# Nanobody design against a CENP-V/GFA domain-containing protein

The target is a CENP-V/GFA domain-containing protein from Dikarya: MPKGSCLCGDIQYEYTGEPTLTALCHCNACQKWCGATSSSNLLLSRTQFKLVQGTPKTFEMPGDSGKINKRSFCGTCGSSLFGELELLPELIGIKAGTLDNGAADYGKVATEFYTEKRVGFCRAIDGAKQEPKFGN

Here is the starting nanobody, numbered sequentially like the target: QVKLQESGGGLVQPGESLTLSCAVSVRLSSLTYMGWYRQAPGKQREMVASIFLGTVIRYLDSVKGRFTVSRDNTKNTVKLQMNSLKPEDTAIYYCNADTIRRGERDEYWGQGTQVTVSS

The predicted pose of the binder on its target:
Amino acid sequence: MPKGSCLCGDIQYEYTGEPTLTALCHCNACQKWCGATSSSNLLLSRTQFKLVQGTPKTFEMPGDSGKINKRSFCGTCGSSLFGELELLPELIGIKAGTLDNGAADYGKVATEFYTEKRVGFCRAIDGAKQEPKFGN
Amino acid sequence: QVKLQESGGGLVQPGESLTLSCAVSVRLSSLTYMGWYRQAPGKQREMVASIFLGTVIRYLDSVKGRFTVSRDNTKNTVKLQMNSLKPEDTAIYYCNADTIRRGERDEYWGQGTQVTVSS
Repeated sequence: MPKGSCLCGDIQYEYTGEPTLTALCHCNACQKWCGATSSSNLLLSRTQFKLVQGTPKTFEMPGDSGKINKRSFCGTCGSSLFGELELLPELIGIKAGTLDNGAADYGKVATEFYTEKRVGFCRAIDGAKQEPKFGN
Repeated sequence: QVKLQESGGGLVQPGESLTLSCAVSVRLSSLTYMGWYRQAPGKQREMVASIFLGTVIRYLDSVKGRFTVSRDNTKNTVKLQMNSLKPEDTAIYYCNADTIRRGERDEYWGQGTQVTVSS
């Protein structure tokens, strides 16, 4: 049962089973929110995810579709923990970098989103579906 | 594994409509991506319409408002309604689907169906 937490430990979560999708997202919002070249994500069913300690703060903003993206983060240390898309209300996307005990290395990346925004020094992952934007 | 079979292609006049259908050998809920690509002679294959996780639909900009992708979970079919066809829509149209299993992506293609819009 993989577990995750924010940097300071105030917020803790866990998940079960296999992700629906593993993905990198190169969009500008992910770059800014994660302070990185991309976000690394596991898309889970909400029934697979359990918040076990703490209450994240949230930030809501429309995505390209006009639907709301809700970003949850630790109000103490600022760690970007997970996101929820109004467009896919049954799913939750955890930021893999917040997984504990080496679980951030989940193996294969199935898809890259917003590849048109990929920074020039990053290469496409072989075998991953290359999406210029989100989802098609 | 997953088998995809297209039908509905043909020769039409500009402004006419066609409906493409893709029979899928598995439940559509087991597919992560499903949709339609096309390839005109001498050009790269391009996405025309896509359904991601059953709900997120995206279209090629040049077909928005004219084409509609849909699915019928009962019949295990994916359809592409093509209205107001133009000569530049002439291509082989391919049904496409991806499955994600244990982090592994498997990609499936149909054989293609020809759509020709007379000039």

Every structure and outcome we discuss comes from computation, not from experiment.

1. We begin with V56D, which is a predicted loss for binding. In the starting design, Val56 in the binder's CDR2 loop rests against the target's Leu87 and Leu88. With aspartate there, the model cannot place the nanobody reliably. Pressing a carboxylate against leucines probably strips away its water without offering a polar partner in return. We keep Val56.

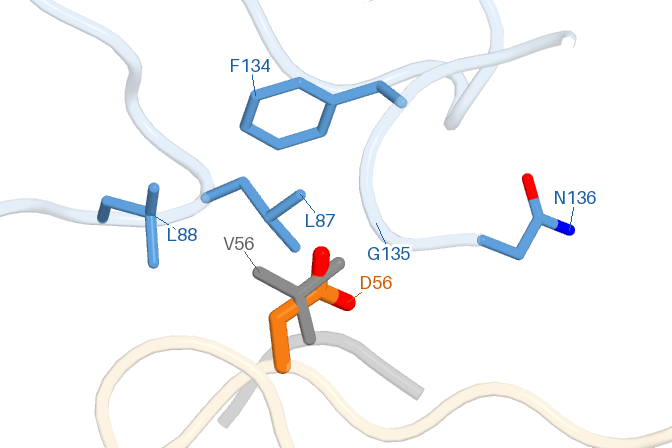
V56D is shown with the old side chain in gray, the new one in orange, and target residues including Leu87, Leu88 and Phe134 in blue. In every panel, a dashed line is a polar contact in that particular model; a bond that most other predictions lack is treated as absent in the text.

2. Given Y33F, the model would expect improved binding. Tyr33 in CDR1 touches the target's Lys129 and Glu131 and hydrogen-bonds to the latter. Phenylalanine gives up that bond but stays against both residues and also reaches target Thr111 and Phe113. Removing the hydroxyl seems to let the ring settle more snugly. Elsewhere, binder Ile57 and Tyr59 gain backbone hydrogen bonds to target Asn136, while binder Phe52 leaves target Gly135. This candidate becomes the best design so far.

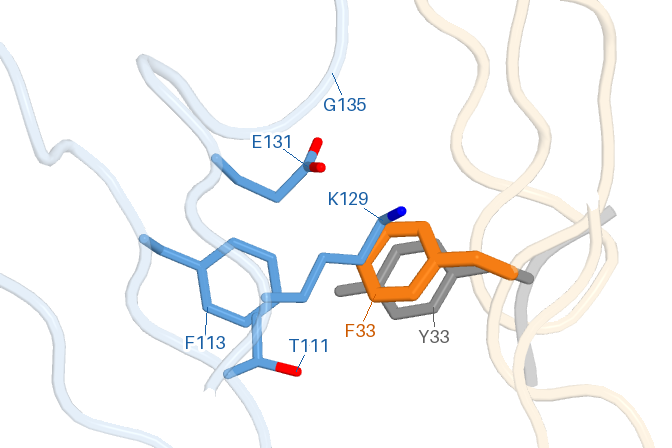
Y33F is shown among target residues Thr111, Phe113, Lys129 and Glu131.

3. Binding after F52L is predicted to be weaker. The ring of Phe52 in CDR2 lies against the target's Leu21, Phe113 and Phe134, and the leucine candidate yields no dependable bound structure. The smaller side chain may supply too little hydrophobic contact in this particular design, though we have no new contacts to check that against. The replacement is set aside.

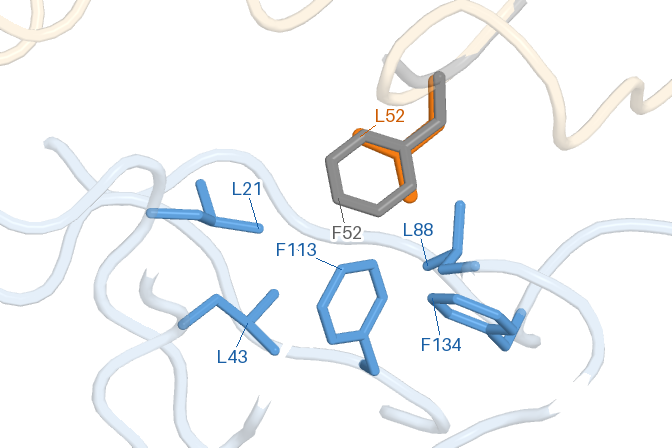
F52L is shown beside target residues Leu21, Phe113 and Phe134.

4. T55R is a computed gain for binding. Thr55 in CDR2 only grazes the target's Leu87 and Leu88. Arginine lies along Leu88, hydrogen-bonds to the backbone of Leu87 and forms a salt bridge with target Glu90. Its long stem and charged tip plausibly suit a hydrophobic patch bordered by an acid. Binder Arg58 also picks up contact with target Lys133. We carry Arg55 forward.

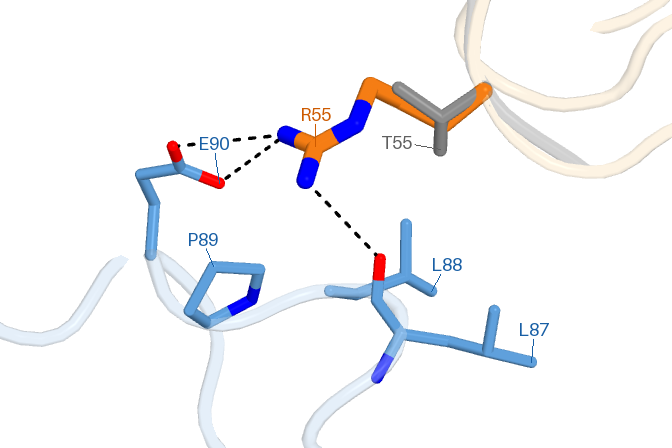
T55R is shown with target residues Leu87, Leu88, Pro89 and Glu90.

5. Given R55N, the model would expect greatly diminished binding. Asparagine is short and neutral, so it is unlikely to reproduce the arginine's reach across target Leu88 to Glu90, and no reliable complex emerges. That may be only part of the explanation, since the earlier threonine also lacks the salt bridge yet allows a defined complex. Arg55 stays.

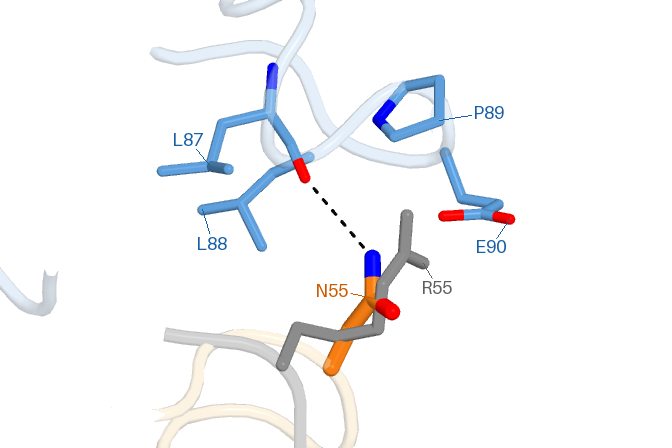
R55N is shown against the target stretch from Leu87 to Glu90.

6. Binding after I57T+Y59S+I100E+E104I is predicted to be stronger. In CDR3, Glu100 keeps the isoleucine's contacts with target Leu21 and Ala110 and adds hydrogen bonds to the side chain and backbone of target Thr22. Binder Ile104 gives up the glutamate's salt bridge to target Lys108 and just brushes that residue. In CDR2, Thr57 preserves the backbone hydrogen bond to target Asn136, whereas Ser59 loses the one tyrosine makes.

Around these changes, binder Thr32 meets target Leu21, binder Arg102 pairs with target Glu18, and binder Arg105 reaches target Ala110, while binder Arg58 leaves target Lys133. The bonds to Thr22 are an attractive explanation, but this candidate cannot separate the contributions. All four replacements go forward.

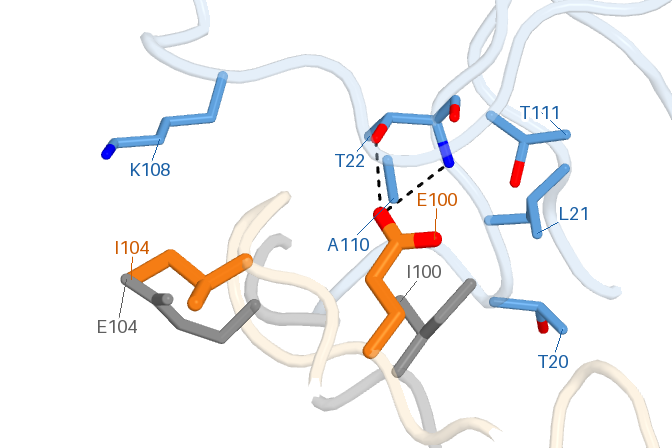
I100E+E104I is shown with target residues Leu21, Thr22, Lys108 and Ala110.

7. F52L, tried on this updated design, is a predicted gain for binding. Leucine retains the phenylalanine's contacts with target Phe113 and Phe134 and lets go of target Leu21. Why does the same replacement now help? Binder Thr32 has come to touch Leu21, which may make the large ring dispensable, although the contacts do not show why leucine is actually preferred. A replacement's effect evidently depends on the sequence around it. Leu52 joins the best design so far.

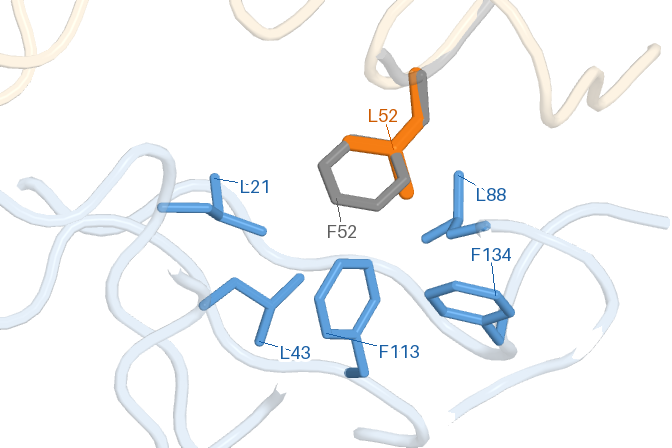
F52L is shown among target residues Leu21, Leu43, Leu88, Phe113 and Phe134.

8. Given T32V+F33Y+E100Y+R105Y, the model would expect sharply diminished binding. In CDR1, Val32 touches target Leu21 as threonine does, while Tyr33 regains its hydrogen bond to target Glu131 but loses target Thr111 and Phe113. In CDR3, Tyr100 keeps most of the glutamate's contacts, exchanging a bond to the target backbone at Thr22 for one at Lys108. Binder Tyr105 merely skims the surface where arginine lies against target Ala110 and Lys129 and bonds to the backbone of Gly127.

The binder's Arg58, Lys64 and Arg102 also lose interactions with the target's Pro132, Asn136 and Glu18, respectively. Positions 33 and 105 are reasonable suspects, but we cannot apportion the loss here. None of these replacements is kept.

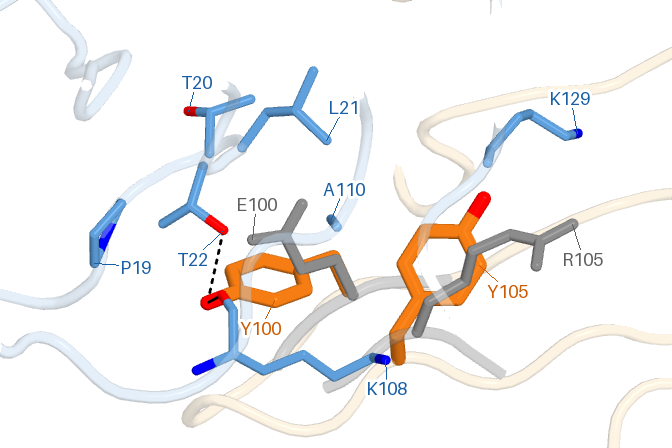
E100Y+R105Y is shown with target residues Leu21, Thr22, Lys108, Ala110 and Lys129.

9. R101G is a large predicted loss for binding. Arg101 in CDR3 forms a salt bridge with target Glu18, whereas glycine makes no lasting contact. The effect spreads to CDR1, where Thr32 leaves target Leu21 and Phe33 leaves target Thr111 and Phe113. Removing a charge pair while making the backbone more flexible may unsettle both loops. We retain Arg101.

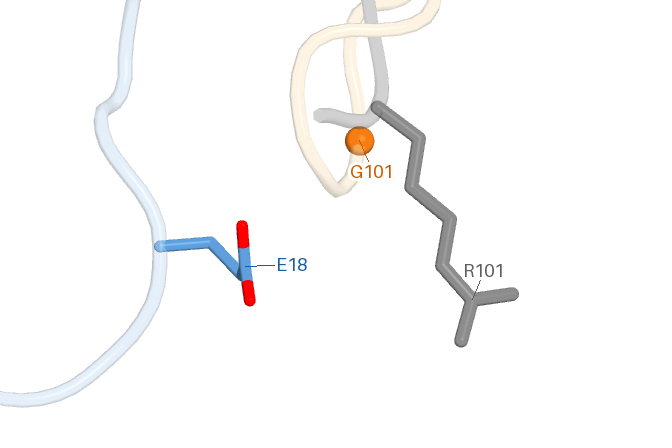
R101G is shown beside target residue Glu18.

10. Binding after R105Y alone is computed to be much weaker. Arg105 in CDR3 rests on target Ala110 and Lys129 and hydrogen-bonds to the backbone of target Gly127. With tyrosine, the nanobody's placement becomes uncertain. A stiff ring probably cannot follow the arginine's path to that backbone. This replacement is thus enough to cause a large loss without its companions from candidate 8, and we discard it.

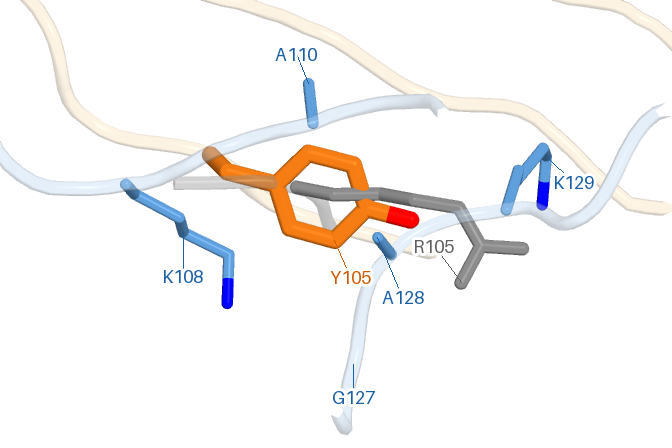
R105Y is shown with target residues Lys108, Ala110, Gly127 and Lys129.

11. T57I is a modelled loss for binding. Restoring the original CDR2 isoleucine keeps the backbone hydrogen bond to target Asn136, adds another to Gly135 and brings contact with target Phe134. Binder Leu52, Arg55 and Arg58 gain interactions too, but the neighboring Val56 loses its hold on target Leu88 and Phe134. That loss may outweigh the additions, though the contacts do not clearly explain the result. Thr57 stays, now supported by a comparison of its own.

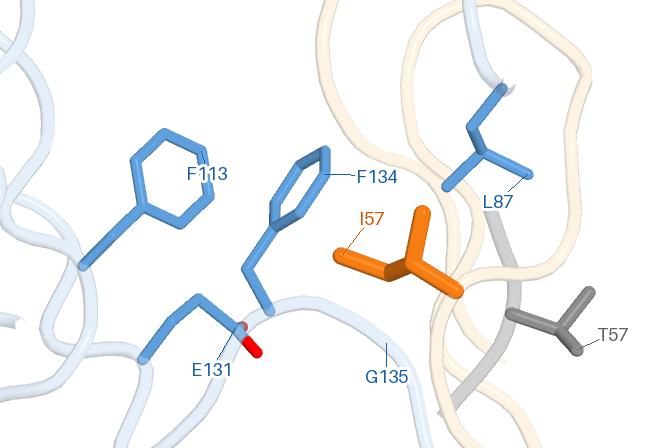
T57I is shown near target residues Leu87, Phe134 and Gly135.

12. Given R105Q, the model would expect severely diminished binding. Binder Arg105 sits close to the positive charge of target Lys129, and glutamine would remove that repulsion while still offering hydrogen bonds. Yet the model finds no convincing way to dock this candidate. Arginine's longer reach to the backbone of target Gly127, along with its packing, is presumably worth more than the repulsion costs. We keep the arginine.

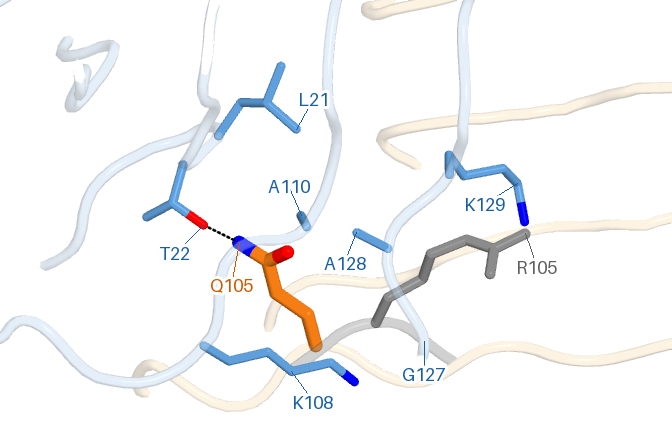
R105Q is shown near target residues Ala110, Gly127, Ala128 and Lys129.

13. Binding after F33S+L53E+R55K+R105E is predicted to be far weaker. Serine removes the binder ring that covers target Thr111 and Phe113. Glutamate puts a charge where binder Leu53 meets target Leu88, lysine shortens the positive side chain that pairs with target Glu90, and binder Glu105 cannot donate arginine's hydrogen bond to target Gly127. With no trustworthy complex, these remain chemical inferences, and no single replacement can take the blame. The best design so far is unchanged.

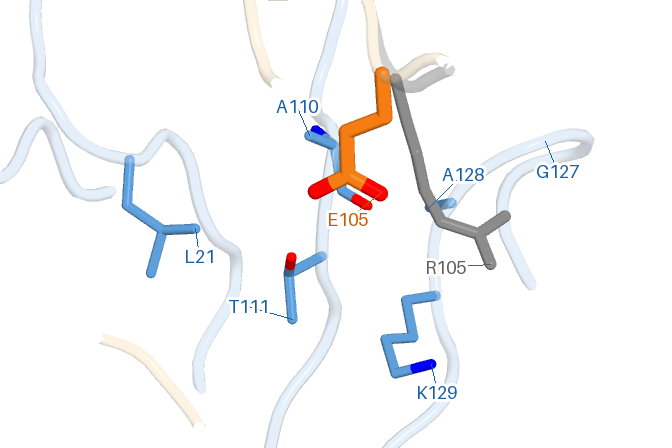
R105E is shown on the earlier design's pose, with target residues Ala110, Gly127 and Lys129.

14. D98H is a large computed loss for binding. Asp98 in CDR3 forms a salt bridge with target Lys129. Histidine still touches the lysine but offers no negative charge, and binder Phe33 loses contact with target Thr111, Phe113 and Glu131. The small acid may both hold the lysine and leave room for that ring to seat. Asp98 remains.

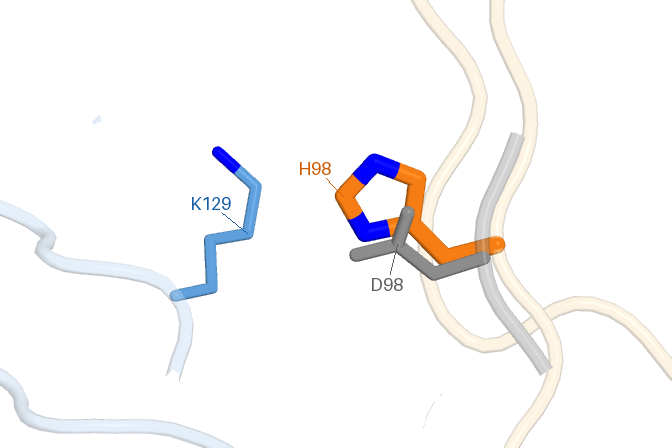
D98H is shown beside target residue Lys129.

15. Given L53P, the model would expect greatly diminished binding. Leu53 in CDR2 makes a hydrophobic contact with target Leu88, and the proline candidate has no well-defined bound position. Proline reaches less far, restricts the backbone and lacks an amide hydrogen, so it may distort the loop as well as weaken that contact. We keep Leu53.

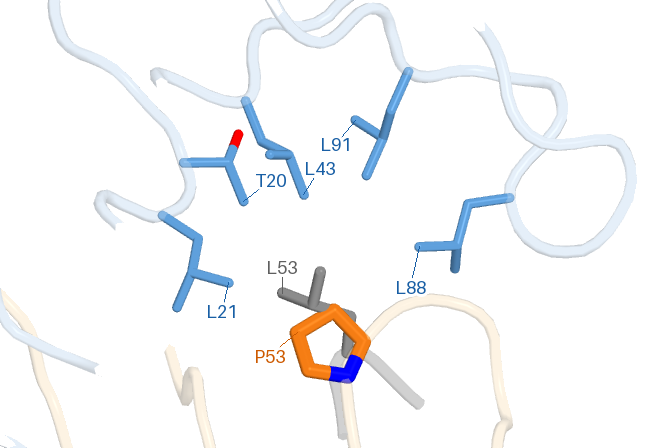
L53P is shown on the earlier design's pose, with target residues Leu21, Leu43, Leu88 and Leu91.

The best design overall is candidate 7, which carries Y33F+F52L+T55R+I57T+Y59S+I100E+E104I and is predicted to bind far better than the starting nanobody, through a confidently modelled interface.

Here is its sequence: QVKLQESGGGLVQPGESLTLSCAVSVRLSSLTFMGWYRQAPGKQREMVASILLGRVTRSLDSVKGRFTVSRDNTKNTVKLQMNSLKPEDTAIYYCNADTERRGIRDEYWGQGTQVTVSS

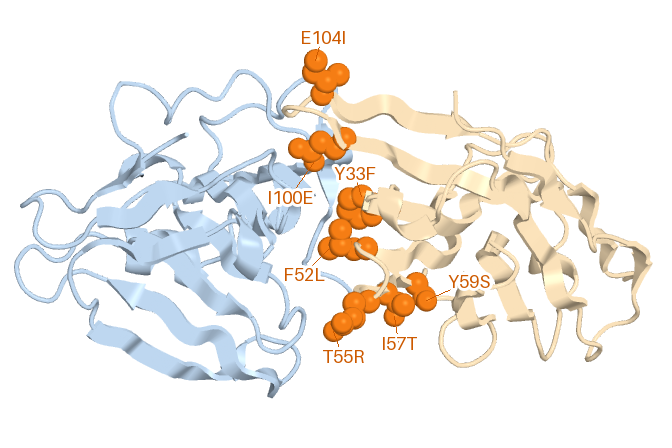
The whole final complex is shown with the target in pale blue, the binder in pale orange, and the side chains that differ from the start as orange spheres.

So what does this target want from a binder? Against its nonpolar surface, formed by Leu88, Phe113 and Phe134, the predictions favor hydrophobic binder side chains: phenylalanine rather than tyrosine at 33, leucine at 53 and valine at 56. Leucine is preferred at 52 only once other replacements are in place. At 57, where the binder backbone pairs with target Asn136, threonine does better than isoleucine.

Around that surface, the predictions favor well-matched polar partners. Binder Arg55 pairs with target Glu90, binder Asp98 with target Lys129, and binder Arg101 and Arg102 with target Glu18. Binder Arg105 reaches the target backbone at Gly127 and is preferred despite the nearby lysine. Binder Glu100 hydrogen-bonds to target Thr22, although its benefit is never tested alone.

Finally, the predictions argue against aspartate at binder position 56, proline at 53, asparagine at 55, histidine at 98, glycine at 101, and tyrosine or glutamine at 105. They favor keeping the binder's Phe33 seated against target Thr111 and Phe113, a fit that is lost in several of the poorest candidates.